An antibody Fv against a STAS-like domain from Thermotogota

A phenylalanine stands out from one helix of the target, with a glutamine beside it and acidic side chains on either hand. The target is a STAS-like domain-containing protein from Thermotogota, possibly a single domain of it, and the binder was an antibody Fv. All structures and binding effects described here were computed, not measured.

Target sequence: MRMILNLRELVGVKYSSSLEDAFQVYDTIRPLIKNGRALCVDTSGCSLSKLFLREAFCKLYTEFPTKRLKRQLIFRDTNPIVQWRVRKEIRYAIPFYARLHPDNSGKTFSNLSESSDPH

Starting design: VH: EVQLVESGGGLVQPGGSLRLSCAASGFTSSSTRTHWVRQAPGKGLEWVASIIRSLELTSYADSVKGRFTISADTSKNTAYLQMNSLRAEDTAVYYCAREPDAVKDSSGRSKYAMDYWGQGTLVTVSS VL: DIQMTQSPSSLSASVGDRVTITCRASQSIYSLFAWYQQKPGKAPKLLIYSASSLQSGVPSRFSGSRSGTDFTLTISSLQPEDFATYYCQQRYTNVVTFGQGTKVEIK

Predicted structure:
Amino acid sequence: MRMILNLRELVGVKYSSSLEDAFQVYDTIRPLIKNGRALCVDTSGCSLSKLFLREAFCKLYTEFPTKRLKRQLIFRDTNPIVQWRVRKEIRYAIPFYARLHPDNSGKTFSNLSESSDPH
Amino acid sequence: EVQLVESGGGLVQPGGSLRLSCAASGFTSSSTRTHWVRQAPGKGLEWVASIIRSLELTSYADSVKGRFTISADTSKNTAYLQMNSLRAEDTAVYYCAREPDAVKDSSGRSKYAMDYWGQGTLVTVSS
Amino acid sequence: DIQMTQSPSSLSASVGDRVTITCRASQSIYSLFAWYQQKPGKAPKLLIYSASSLQSGVPSRFSGSRSGTDFTLTISSLQPEDFATYYCQQRYTNVVTFGQGTKVEIK
């Protein structure tokens, strides 16, 4: 059914994950998403920056329809504060990346404003 | 001690098939990436395929897509390369190599490189 | 595919020489890059990973650096055991590519 991806097994736990780690995560999950796999990314134990989350996960929204990705790609963490932060950062970034998707070329995304809350 | 041992090489006619094995010991291979890399006589290194066994995630060089299949058997800690529709240009020494899992070094970097290699097994495709 | 172009394709040098080999990637690959050494009849051996990190057991005379898409392997004082072929490799994508190799021969 839904595959659990333990992120700490891909990028380690010791310190902040690098941009290179984000590229590896993106490269690992993109084919799974393309092939229709549903993933739960478990972020427990990882130190993940906004830039990491954008490069590893949000970039996929330039390539796949938003509705599809919201079904196929969900996130969890054993720390509920971290879980909320990860989910929020990704949700906040989606409109920015989705407007770059080829199916959205020429469309206005003004109704997807990102100005309402702190980052 | 990390060790990789290839086997299954030999002489085969064009159009034939051969299965190579890469037996691993001294590490768990479930989260590591196993690569096949070949080297034709007198030529450079050519990457062929890779697998992350735990994800069943495979990748292939264009030169072998549709003809070669990489797989793994977790119970035997072994990776395989099934080679079909073999051609003379597939003649090479075939190496398997490990890319380690996400163990960070003292500087916080993950090692995205092939740190251990087997001895190679020779495949000759000739009529 | 990402092309990795090595230069020179071969060179001749004497023991004690400083040797420099370069590799250019056809696009940005950040530091997802490695150098390997191969002696005749032997499997390749990892020298440098992450563009500049020295693999365990590799002599300190070997070093690697990156400037943009240009990567350099330097041997500060060539030893007899360093006569070999050297390959660069990108690992930015899951489709891996090697450079064509640089053969270092005794002068």

Numbering runs sequentially along each chain. Binder residues are marked VH or VL, and unmarked residues belong to the target.

In the starting model, VL Tyr30, VL Leu32 and VL Tyr92 surrounded Phe23, while VL Arg91 hydrogen-bonded to Gln24 and VL Asn94 to Asp27. From CDR-H3, VH Lys104, VH Ser110 and VH Tyr112 converged on Asp21. From CDR-H2, VH Leu55 rested on Met3 and Leu5, and VH Leu57 on Thr28 and Pro31. Each replacement was made in the best design so far, called the parent.

The design bearing VL Thr93 to Leu, in CDR-L3, was predicted to bind about as well as the parent. Threonine had only grazed Asp27, whereas leucine lay against it, and new hydrogen bonds to Glu9 and Glu20 appeared elsewhere. A hydrocarbon side chain probably had little to offer a carboxylate. The parent was retained.

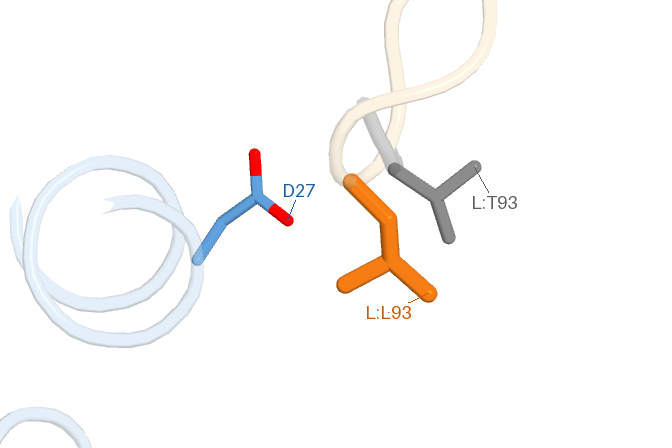
VL Thr93 to Leu near Asp27, with the old side chain in gray, the new one in orange and target residues in blue. Only one of the repeated predictions is pictured each time, with dashes for its possible hydrogen bonds; the text goes by what most predictions agree on, which may be fewer bonds.

Replacing the neighboring VL Asn94 with Asp sharply lowered predicted affinity. Asparagine had nestled against Asp27 and hydrogen-bonded to it through its own backbone. With aspartate, no reliable model of the complex emerged, so the new contacts are unknown. Repulsion between adjacent carboxylates is a likely cause, and the replacement was dropped.

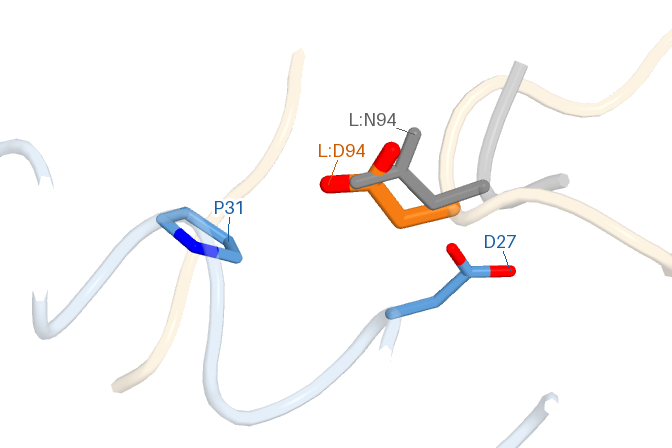
VL Asn94 to Asp, shown with Asp27 and Pro31.

The VH Ala102 to Thr variant, altered in CDR-H3, was a stronger predicted binder than the parent. Alanine had touched Leu10 and Val11, yet threonine made no lasting contact with the target. Instead VH Val103 settled against Val11 and VH Ser31 gained a hydrogen bond to Glu9, while VH Leu55 lost Leu5 and VH Lys104 lost its bond to the Val11 backbone. The branched side chain may have acted indirectly, by reseating the loop. This design became the parent.

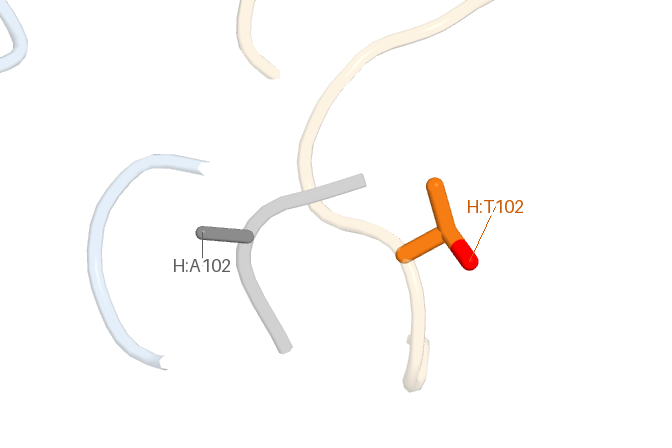
VH Ala102 to Thr, with the old binder laid onto the new pose and no target residue near enough to draw.

With VL Arg91 changed to Thr, in CDR-L3, the Fv was expected to hold the target less tightly than the parent did. Arginine had hydrogen-bonded to Gln24 through both backbone and side chain, and threonine preserved only the backbone bond. VH Arg33 picked up a bond to Gln24, apparently without making up the loss. Arginine stayed.

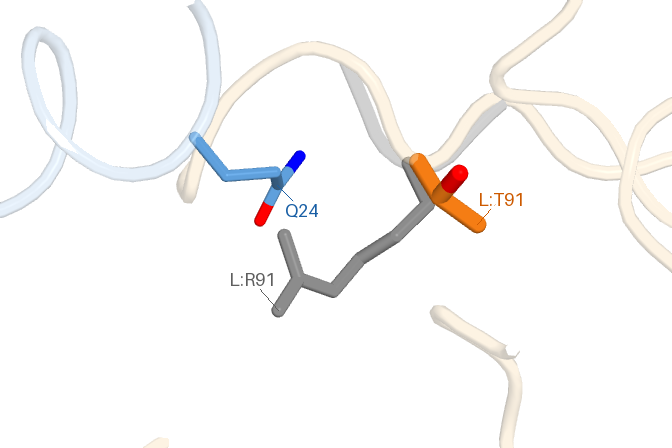
VL Arg91 to Thr beside Gln24.

Changing VH Gly108 to Ile, in CDR-H3, cut computed affinity severely. Glycine had brushed Tyr15, but isoleucine found no stable partner and the binding pose shifted. VH Lys104 and VH Ser110 both let go of Asp21, and VH Ser31 released Glu9, although VH Lys111 formed a salt bridge with Asp21 and VH Val103 reached Gly12. Glycine permits backbone angles that isoleucine resists, so it may have been needed to shape the loop. The parent stood.

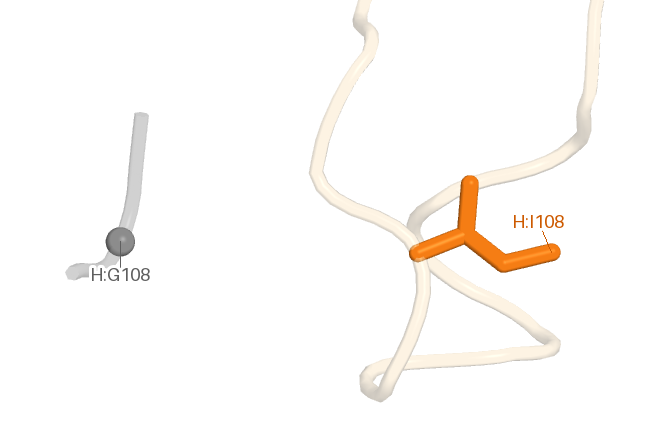
VH Gly108 to Ile, with the old binder superposed on the new pose and no target residue within drawing range.

The VH Ser31 to Lys variant, in CDR-H1, was modelled as a far weaker binder than the parent. The hydrogen bond from serine to Glu9 became a salt bridge, and VH Thr102 met Leu10 and Val11 while VH Val103 lost Val11. These contacts do not explain so large a decline, although an exposed salt bridge may repay little of the cost of desolvating and ordering a lysine. Serine was kept.

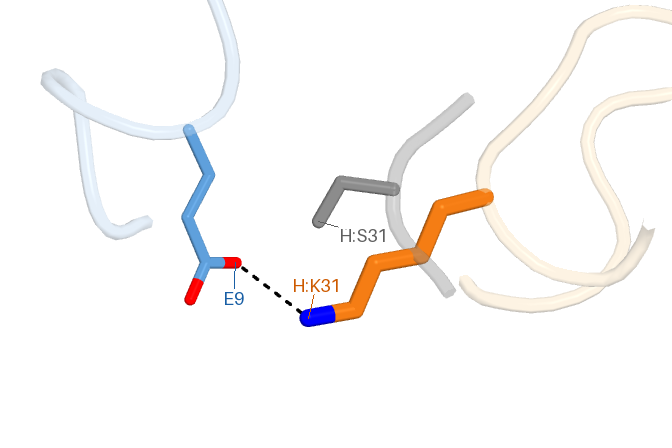
VH Ser31 to Lys beside Glu9.

The design carrying VL Arg91 to Asn was predicted to bind much more poorly than the parent. No dependable pose was obtained, so the fate of the bonds to Gln24 could not be read. Taken with the threonine result, this suggested that a short polar group could not supply the reach or positive charge of arginine beside this acidic helix. The replacement was discarded.

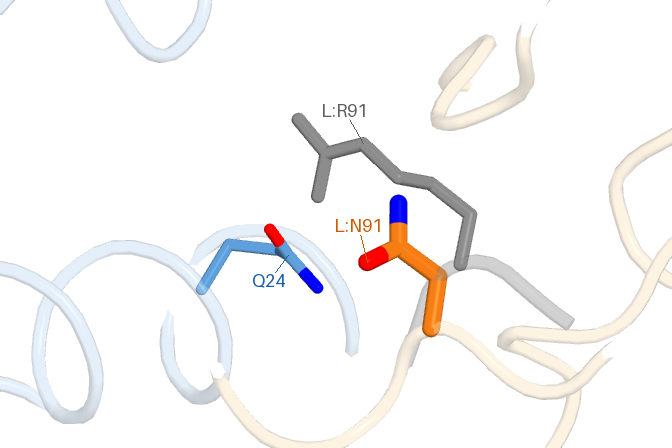
VL Arg91 to Asn, shown with Gln24.

Replacing VH Asp115 with Ala, at the base of CDR-H3, raised predicted affinity. Neither residue made sustained contact with the target. Elsewhere, however, VH Leu55 regained Leu5 and added the target's Leu32, and VH Lys104 recovered its bond to the Val11 backbone. Removing the carboxylate may have adjusted the loop or eased repulsion from an acidic site. This design became the parent, carrying VH Thr102 with it.

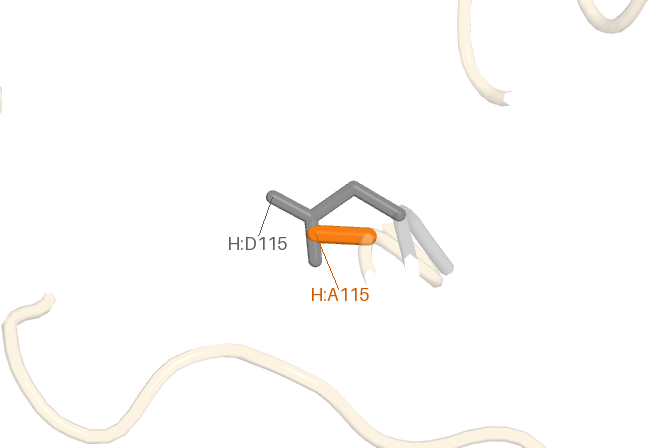
VH Asp115 to Ala, with no target residue close enough to be shown.

The VH Glu56 to Ala variant, in CDR-H2, was computed to be roughly equivalent to the parent as a binder. Glutamate had formed a salt bridge with Arg37, and alanine put nothing in its place. The ion pair presumably contributed little, as is common where water competes for both charges. The parent was unchanged.

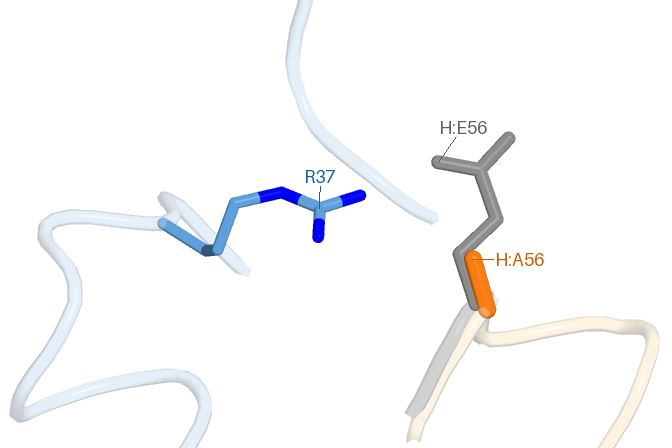
VH Glu56 to Ala near Arg37.

The Fv bearing VH Leu55 to Ser was predicted to bind less well than the parent. Leucine had covered Met3, Leu5 and the target's Leu32, a hydrophobic patch where strand meets helix. Serine only skimmed these residues, and VL Asn94 lost a hydrogen bond to Asp27. A small hydroxyl side chain seemed a poor cover for this nonpolar surface, and leucine was retained.

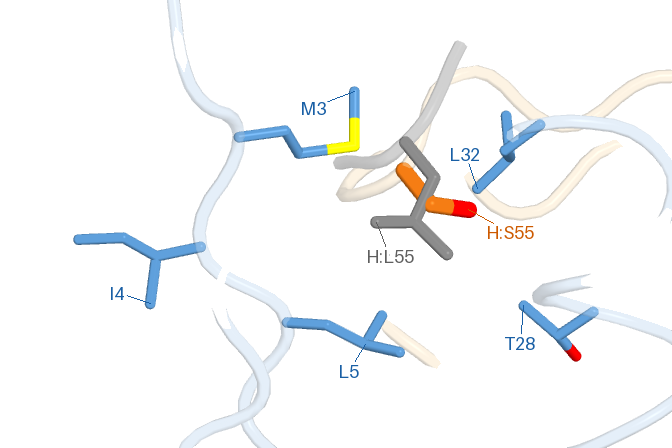
VH Leu55 to Ser among the target's Met3, Ile4, Leu5, Thr28 and Leu32.

Changing the same VH Leu55 to His reduced expected affinity greatly. Histidine still lay on Met3 and Leu5 and added a hydrogen bond to the Ile4 backbone, but it missed the target's Leu32. VH Leu57 also left Thr28 and Pro31, and VL Asn94 lost its bond to the Asp27 backbone. Since neither a small nor a large polar residue served, the patch appeared to favor aliphatic character and fit. Leucine again stayed.

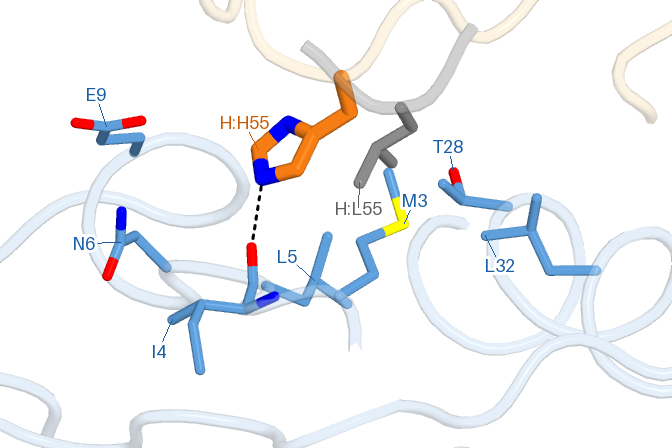
VH Leu55 to His, with target residues including Met3, Ile4, Leu5 and Leu32.

The VH Leu57 to Gln variant, in the same loop, was about the parent's equal in predicted binding. Leucine had leaned on Thr28, Pro31 and the target's Leu32. Glutamine kept the last of these and hydrogen-bonded to the Thr28 backbone, while VL Asn94 gave up a bond to Asp27. The new polar contact may have offset the lost packing. The replacement was not carried forward.

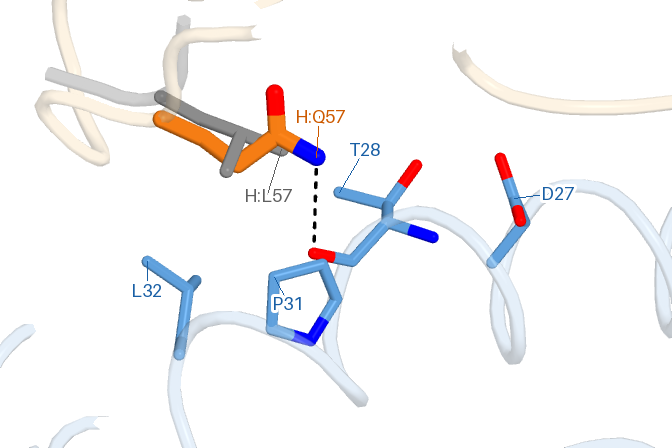
VH Leu57 to Gln, shown with the target's Asp27, Thr28, Pro31 and Leu32.

The design with VL Ser31 changed to Arg, in CDR-L1, was expected to hold the target much as the parent did. Serine had scarcely reached Glu20. Arginine lay along it and hydrogen-bonded to it through its own backbone, but formed no salt bridge, which may be why the added charge brought no advantage. The parent was kept.

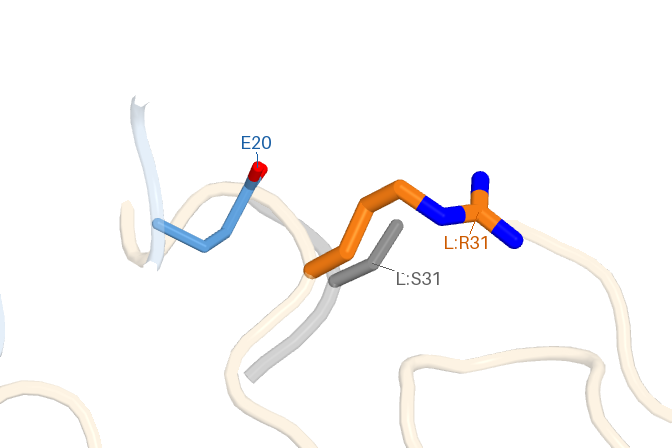
VL Ser31 to Arg beside Glu20.

Replacing VH Val103 with Leu, in CDR-H3, lowered computed affinity. Both residues rested on Val11, but with leucine VH Lys104 moved from Tyr15 to Lys14, VH Ser106 lost its backbone bond to Tyr15, and VH Leu55 slipped off the target's Leu32. The longer side chain probably nudged the loop out of place, and valine was retained.

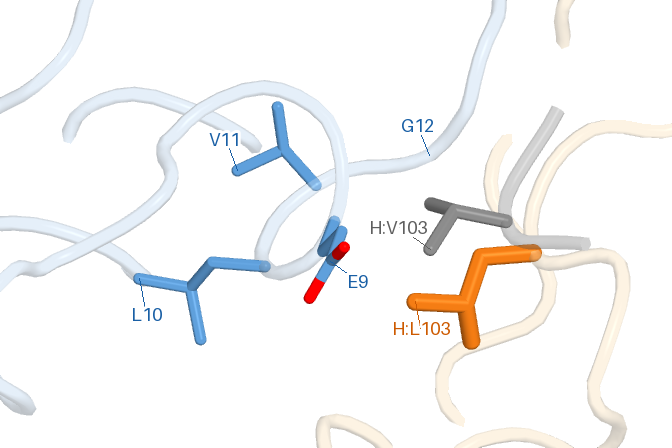
VH Val103 to Leu, shown with Glu9, Leu10, Val11 and Gly12.

The best design therefore combined VH Ala102 to Thr with VH Asp115 to Ala. Its modelled interface was confident, and it was predicted to bind far better than the starting Fv, although neither new residue steadily touched the target.

Final design: VH: EVQLVESGGGLVQPGGSLRLSCAASGFTSSSTRTHWVRQAPGKGLEWVASIIRSLELTSYADSVKGRFTISADTSKNTAYLQMNSLRAEDTAVYYCAREPDTVKDSSGRSKYAMAYWGQGTLVTVSS VL: DIQMTQSPSSLSASVGDRVTITCRASQSIYSLFAWYQQKPGKAPKLLIYSASSLQSGVPSRFSGSRSGTDFTLTISSLQPEDFATYYCQQRYTNVVTFGQGTKVEIK

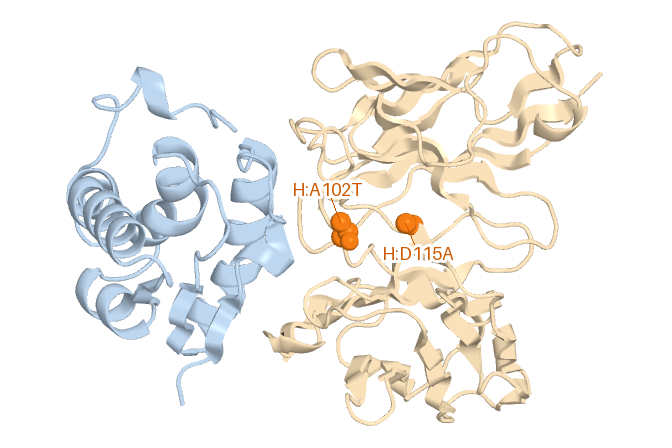
The final complex, with the target in pale blue, the binder in pale orange and the side chains that differ from the start as orange spheres.

For this target, the predictions favored an aliphatic leucine at VH 55 over the Met3, Leu5 and Leu32 patch, a long basic arginine at VL 91 for Gln24, and a neutral amide at VL 94 beside Asp27. They also favored a small serine at VH 31 against Glu9 and a CDR-H3 with valine at 103 and glycine at 108, supported by threonine at 102 and alanine at 115. VH Lys104, VH Ser110 and VH Tyr112 around Asp21, and the VL tyrosines around Phe23, completed the interface but were never varied. VH 56, VH 57, VL 31 and VL 93 tolerated the replacements tried. The predictions argued against an acid facing Asp27, polar residues at VH 55, short side chains at VL 91, added bulk at VH 103 or VH 108, and lysine at VH 31, even with the salt bridge it made.